The target is a DUF982 domain-containing protein from the Rhizobium/Agrobacterium group.

Target sequence: MTKGTEKEYRIISQAVQAWYRFYGDDWDDEASSFLCSAAIKLYNGGCRSTEDLATTLIGTYVGLAATRVYARSSVTLH

Starting antibody Fv, with VH and VL each numbered sequentially: VH: QITLKESGPTLVKPTQTLTLTCTVSGFSLTDHSINWIRQPPGKALEWLGVIKANGVKFYNAAFMSRLTITKDNSKNQVVLTMNNMDPVDTATYYCARLGDWSLDFNFLYWGQGTLVTVSS VL: DIQMTQSPSSLSASVGDRVTITCKASQDIWRLLAWYQQKPGKAPKLLIYDASNRETGVPDRFSGSGYGTDFTFTISSLQPEDIATYFCQQPPRFLYTFGQGTKLEIK

Nothing here is measured; every structure and every outcome is a computed prediction.

The first mutant changes VL Arg93 to Trp, in CDR-L3. Against the target, it is predicted to perform worse than the starting design. The arginine lies against target Val62, whereas with tryptophan the antibody has no reliable modelled position on the target. A large aromatic ring might look like a natural partner for valine, but this site may prefer arginine's shape or charge. The start remains the working design.

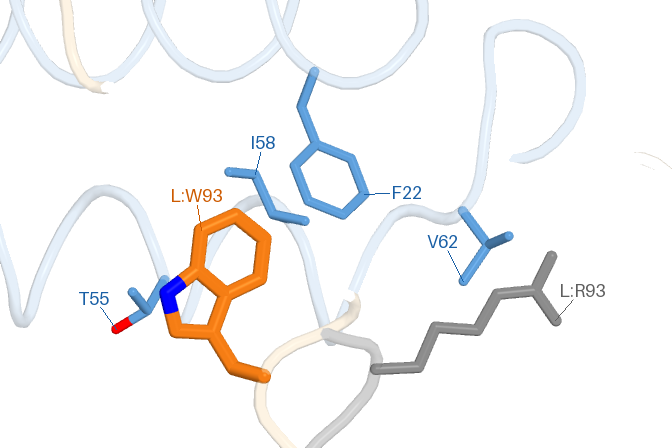
VL Arg93 to Trp, laid onto the earlier design's pose, with the old side chain in gray, the new one in orange, and target Phe22, Thr55, Ile58 and Val62 in blue. Throughout, dashed lines are the polar contacts of just the one model drawn; a bond that most other predictions lack is treated as absent in the text.

In silico, VH Leu98 to Asn should lower affinity for the target. This CDR-H3 leucine rests against target Glu51, and after the replacement the complex cannot be modelled with confidence. Glutamate has a hydrocarbon stretch behind its charged tip, which leucine plausibly covers better than a polar amide does. Leu98 stays.

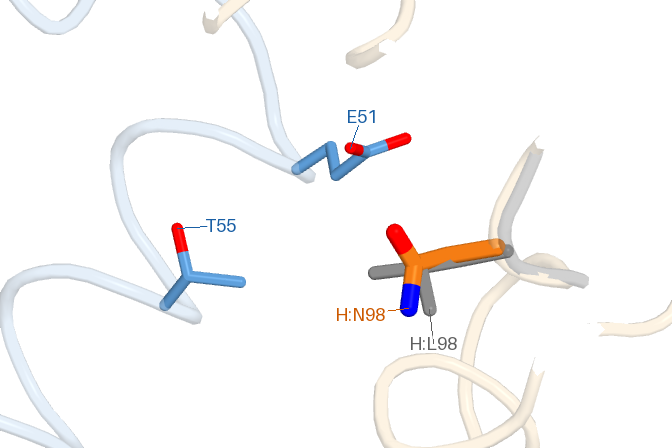
VH Leu98 to Asn, overlaid on the earlier pose beside target Glu51 and Thr55.

The VL Arg31 to Thr mutant, modelled with the target, is seemingly a weaker binder than the working design. From CDR-L1, the arginine hydrogen-bonds to the backbone of target Arg21; the mutant's placement is uncertain. Threonine can also donate a hydrogen bond, but it is probably too short to reach the same partner. The replacement is dropped.

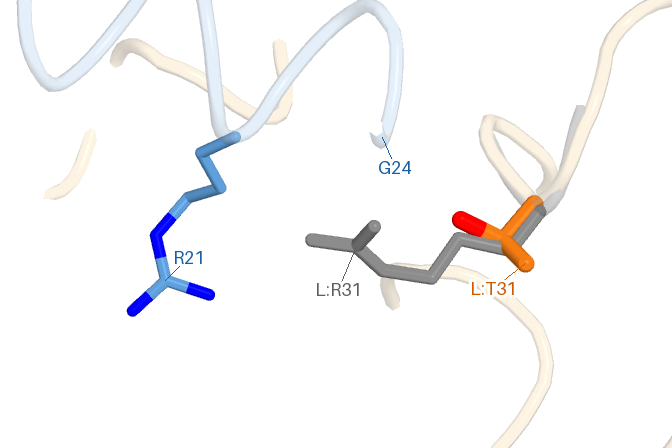
VL Arg31 to Thr, set on the earlier pose with target Arg21 and Gly24.

Next comes VL Pro91 to Asn, in CDR-L3. It seems from the prediction that this mutant binds more strongly than the working design. The proline touches target Phe22, while the asparagine makes no consistent contact with the target. The gain appears farther along the loop, where VL Phe94 now settles against target Phe22, Thr55 and Ile58. Proline restricts the backbone, so removing it may let the loop present that ring better. Asn91 becomes part of the working design.

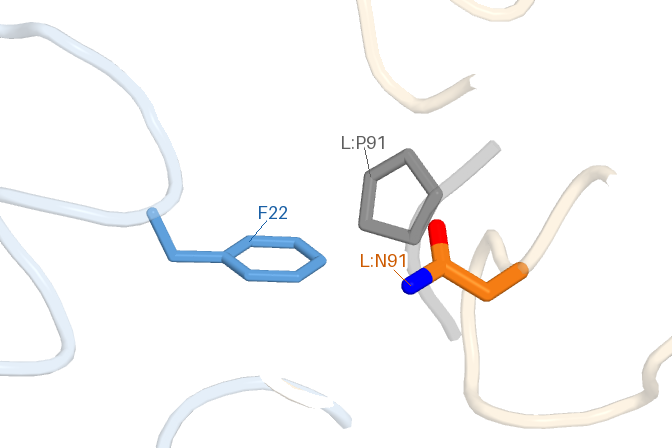
VL Pro91 to Asn, shown with target Phe22.

With VH Ser33 to Asn, predicted performance against the target is far worse than that of the new working design. This CDR-H1 serine hydrogen-bonds to target Glu51 through both its backbone and its hydroxyl. No dependable binding geometry emerges for the mutant. Asparagine is polar too, but its extra bulk likely cannot be accommodated where backbone and side chain hold the same glutamate. Serine is kept.

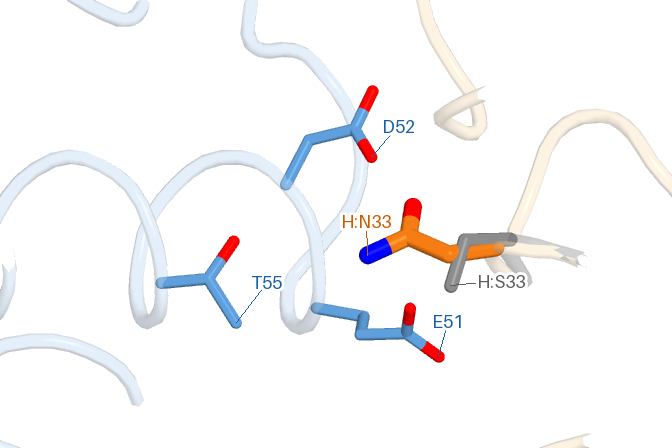
VH Ser33 to Asn, superimposed on the earlier pose near target Glu51, Asp52 and Thr55.

In silico, VH Phe105 to Asn should lower affinity sharply. In the working design, this CDR-H3 ring sits against target Phe22, Ala54, Thr55 and Ile58, a largely nonpolar patch formed by helices. With asparagine, the model cannot place the antibody securely. A small amide presumably leaves much of the patch uncovered and is costly to bury, and the replacement is not kept.

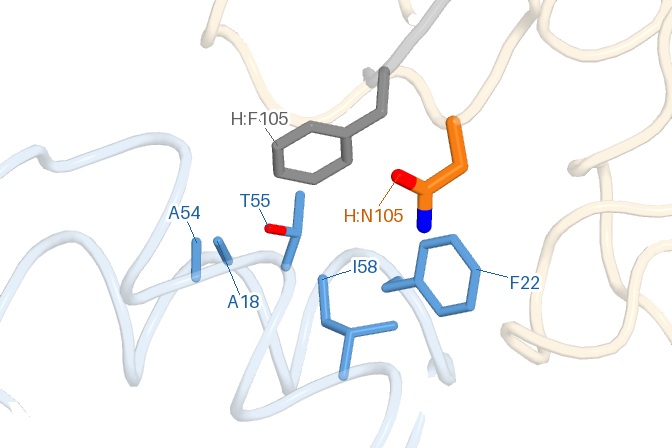
VH Phe105 to Asn among target Ala18, Phe22, Ala54, Thr55 and Ile58.

The VH Lys52 to Tyr mutant, as modelled, is a far weaker binder. The CDR-H2 lysine runs alongside target Asp52 and hydrogen-bonds to target Thr55 and Thr56, while the tyrosine version yields no trustworthy complex. A flexible chain ending in a positive amine suits a site with an acid and neighbouring hydroxyls. A rigid, neutral ring probably matches neither the geometry nor the charge, so the working design retains lysine.

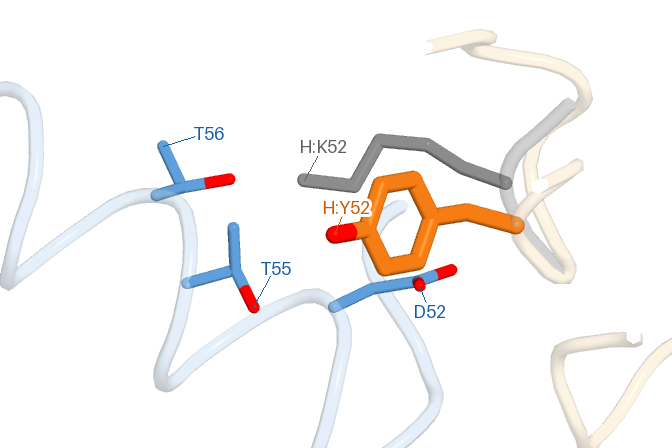
VH Lys52 to Tyr beside target Asp52, Thr55 and Thr56.

Consider VH Asp31 to Ser, in CDR-H1. The calculation suggests that this mutant binds much less strongly than the working design. The aspartate only grazes target Ser49 and Glu51, yet with serine the binding arrangement is unresolved. Such faint contacts do not explain so large an effect. Asp31 remains.

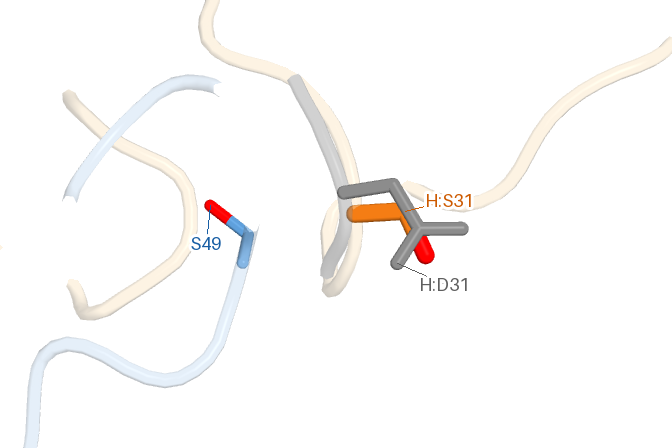
VH Asp31 to Ser, shown with target Ser49.

Against the target, the VH Phe105 to His mutant is expected to fare far worse than the working design. Phenylalanine's packing with target Phe22, Ala54, Thr55 and Ile58 gives way to a complex too uncertain to read. Histidine keeps a flat aromatic ring, but a smaller and more polar one. Taken with the asparagine result, this suggests that the patch needs hydrophobic bulk and that a ring alone is not enough. Phenylalanine stays.

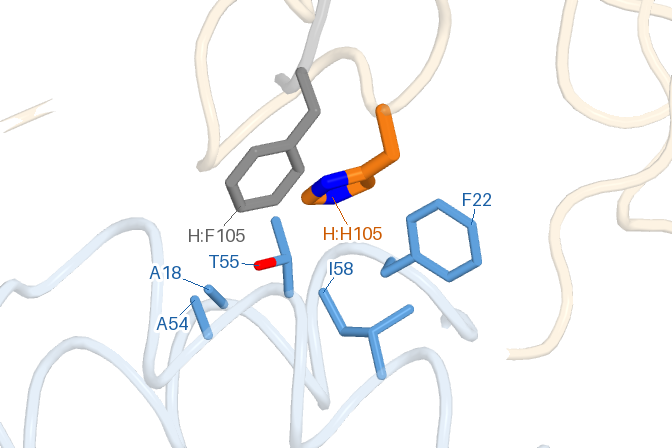
VH Phe105 to His, with target Ala18, Phe22, Ala54, Thr55 and Ile58 around it.

By computation, VL Phe94 to Val should greatly reduce affinity. This CDR-L3 phenylalanine covers target Phe22, Thr55 and Ile58, sharing them with VH Phe105, and the valine mutant has no well-defined position on the target. Valine is hydrophobic but short and branched, so it probably cannot span the same surface. This fits the idea that the benefit of VL Asn91 comes through Phe94, which is retained.

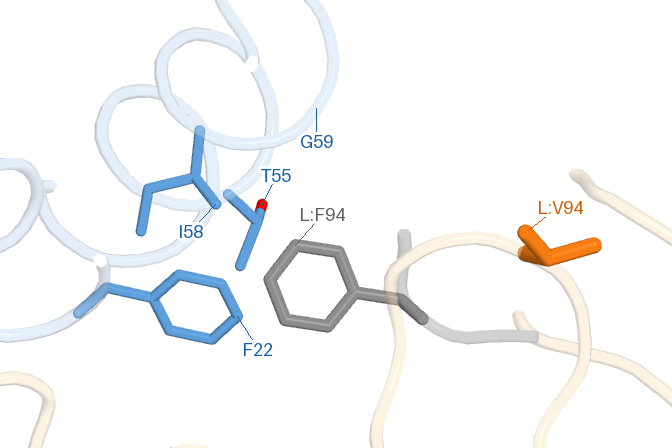
VL Phe94 to Val, laid onto the earlier pose with target Phe22, Thr55, Ile58 and Gly59.

The VL Arg93 to Met mutant, modelled in complex with the target, appears to be a much weaker binder. In the current working design, the arginine just brushes target Gly59 and Val62; with methionine, no contacts can be assigned reliably. Methionine preserves a long, flexible chain but lacks the charged guanidinium group. That group may be what matters, although the contacts do not show why. The mutant is set aside.

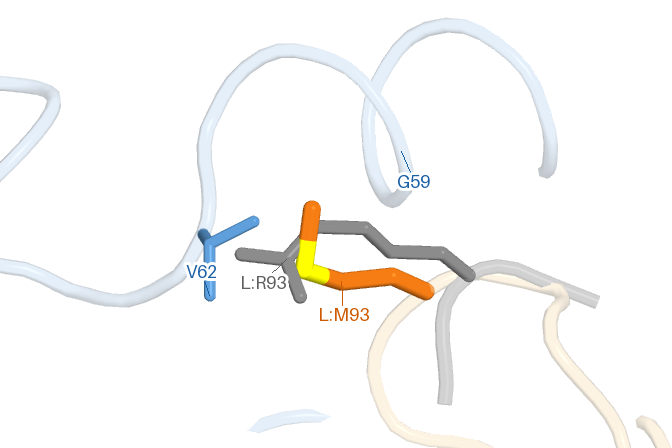
VL Arg93 to Met near target Gly59 and Val62.

For VL Arg31 to Trp, predicted binding seems far weaker than that of the working design. Here the arginine hydrogen-bonds to the backbone of target Arg21 and Phe22, and the tryptophan mutant finds no convincing fit. Arginine's tip can donate to neighbouring backbone carbonyls at once. Tryptophan, like threonine before it, presumably lacks that combination of reach and donor groups. Arg31 stays in VL.

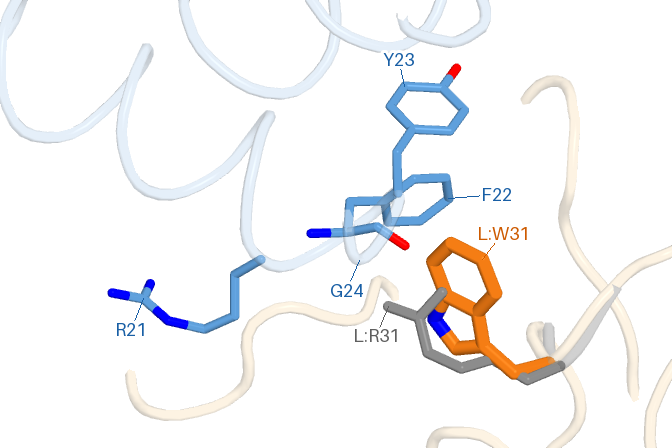
VL Arg31 to Trp, overlaid on the earlier pose beside target Arg21, Phe22, Tyr23 and Gly24.

Against the target, VH Asn54 to Asp is predicted to perform far worse than the working design. This CDR-H2 asparagine nestles against target Gly46 and hydrogen-bonds to its backbone, while its own backbone bonds to target Asp52. The mutant's interface is indeterminate. Aspartate has nearly the same shape, but its side chain cannot donate a hydrogen bond to a carbonyl, and it brings negative charge close to target Asp52. Either could account for the loss, and asparagine is kept.

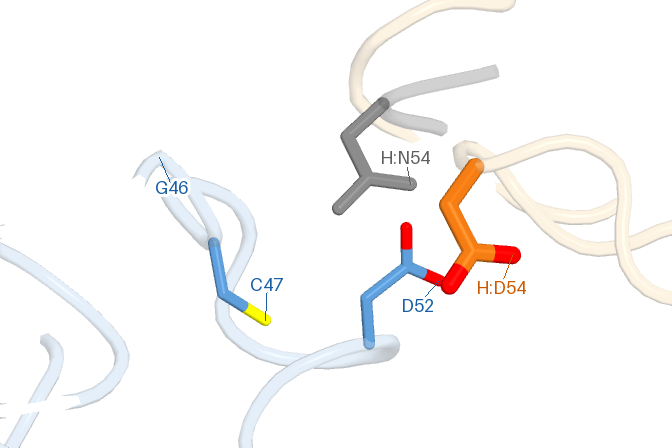
VH Asn54 to Asp with target Gly46, Cys47 and Asp52.

In silico, VH Asp31 to Lys should lower affinity by a wide margin. The aspartate's marginal contacts are with target Ser49 and Glu51, and the lysine mutant cannot be positioned with any assurance. Simple charge pairing would favor a lysine near that glutamate, yet both serine and lysine do badly. Aspartate may support the conformation of its own loop, but the contacts leave the cause open. The working design is unchanged.

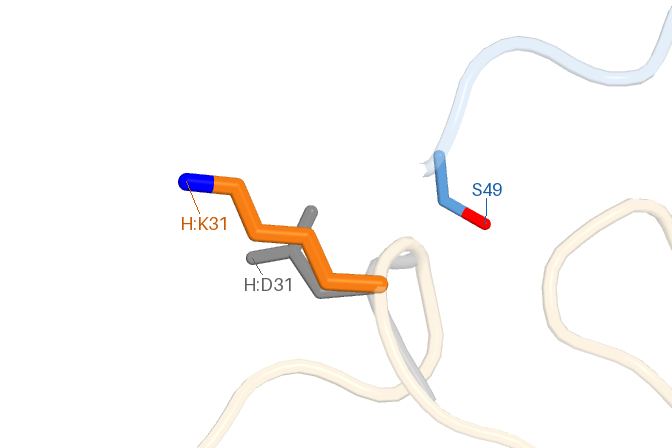
VH Asp31 to Lys, set on the earlier pose next to target Ser49.

The VL Leu32 to Phe mutant is, in the model, seemingly a far weaker binder. This CDR-L1 leucine leans on target Phe22, and with phenylalanine no clear binding mode appears. Aromatic rings can pack well together, but only if there is room. Target Phe22 already has VH Phe105 and VL Phe94 around it, so a larger side chain may crowd the cluster. Leucine is retained.

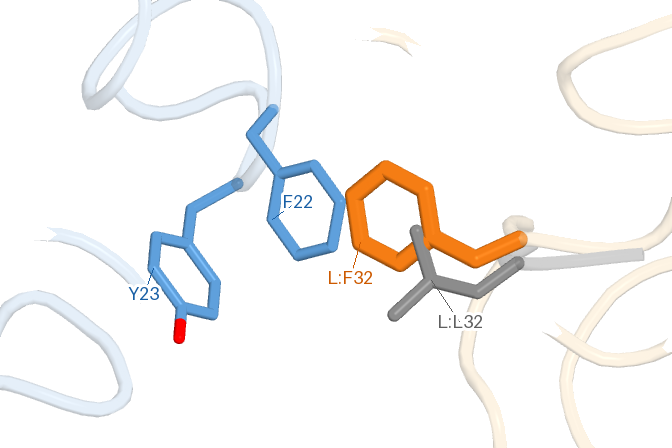
VL Leu32 to Phe, superimposed on the earlier pose with target Phe22 and Tyr23.

Now take VL Pro92 to Tyr, in CDR-L3. It seems from the prediction that this mutant binds far more strongly than the working design. The proline has no lasting contact with the target, whereas the tyrosine lies against target Val62. VL Asn91 also comes into contact with target Phe22, though VH Trp101 loses its packing with target Ala18. The broad ring plausibly helps by covering a nonpolar side chain in a target loop, and removing the proline may let CDR-L3 settle more closely; this mutant does not separate the two effects. Tyr92 joins Asn91 in the working design.

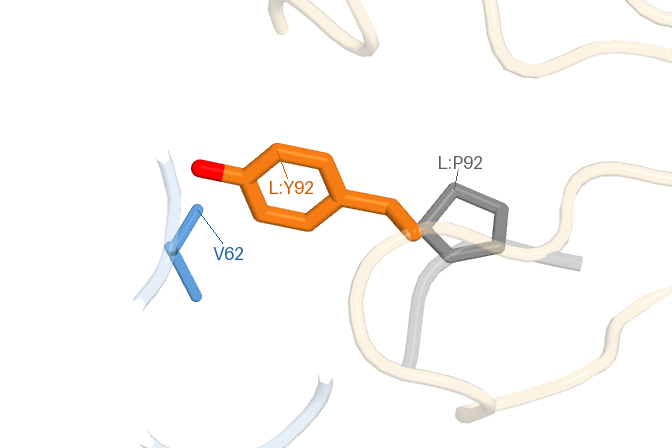
VL Pro92 to Tyr, shown with target Val62.

With VL Arg93 to Leu, computed performance against the target is far worse than that of the updated working design. Both arginine and leucine make contact with target Val62, so the visible losses lie elsewhere. VH Asn54 no longer packs against target Gly46, nor VH Leu98 against target Glu51, nor VL Trp30 against target Val62. Losses in both chains suggest a shift in how the whole antibody sits. As with tryptophan and methionine, an uncharged, hydrophobic side chain does not stand in for arginine, which stays.

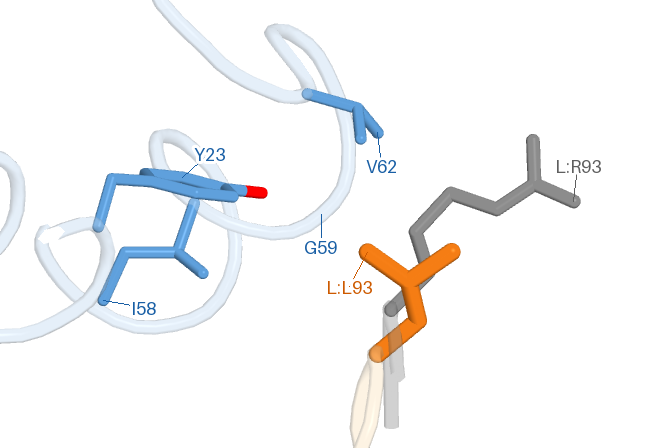
VL Arg93 to Leu among target Tyr23, Ile58, Gly59 and Val62.

The best design overall carries VL Pro91 to Asn and VL Pro92 to Tyr. It is predicted to bind far better than the start, and its interface is modelled with confidence.

Final sequence: VH: QITLKESGPTLVKPTQTLTLTCTVSGFSLTDHSINWIRQPPGKALEWLGVIKANGVKFYNAAFMSRLTITKDNSKNQVVLTMNNMDPVDTATYYCARLGDWSLDFNFLYWGQGTLVTVSS VL: DIQMTQSPSSLSASVGDRVTITCKASQDIWRLLAWYQQKPGKAPKLLIYDASNRETGVPDRFSGSGYGTDFTFTISSLQPEDIATYFCQQNYRFLYTFGQGTKLEIK

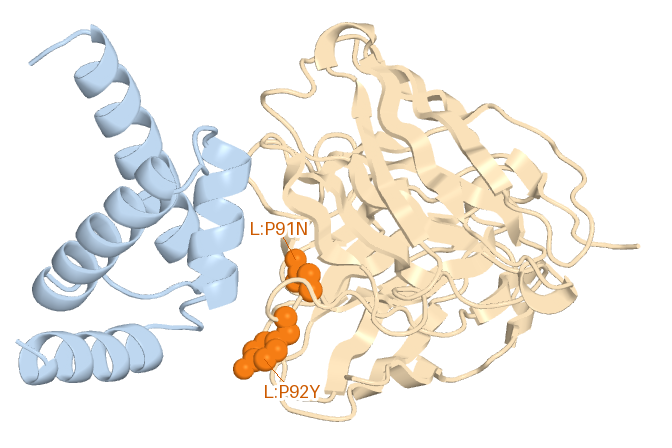
The whole final complex, with the target in pale blue, the binder in pale orange, and the side chains of VL Asn91 and Tyr92 as orange spheres.

For this target, the predictions favor large hydrophobic rings over the helical patch around target Phe22, Thr55 and Ile58. VH Phe105 and VL Phe94 supply them, with the more compact VL Leu32 alongside. In CDR-L3, the preference is for Asn91 and Tyr92 over prolines, followed by Arg93. Tyr92 and Arg93 join VL Trp30 around target Val62.

The favored polar contacts depend on side chains of suitable length that can donate hydrogen bonds. Target Glu51 takes the small VH Ser33, with nonpolar VH Leu98 beside it. Target Asp52, Thr55 and Thr56 suit the flexible, positive VH Lys52. The target backbone is met by VH Asn54 at Gly46 and by VL Arg31 at Arg21 and Phe22. VH His32, Ala53, Trp101 and Ser102 also contact the target, but, like VL Trp30, they are not varied, so their preferences are unknown.

The predictions argue against smaller or more polar residues on the hydrophobic patch, extra bulk at VH Ser33 or VL Leu32, an aromatic ring in place of VH Lys52 or VL Arg31, and an acid in place of VH Asn54. They also favor keeping VH Asp31 and VL Arg93, charged residues that appear to matter more than their modest contacts suggest.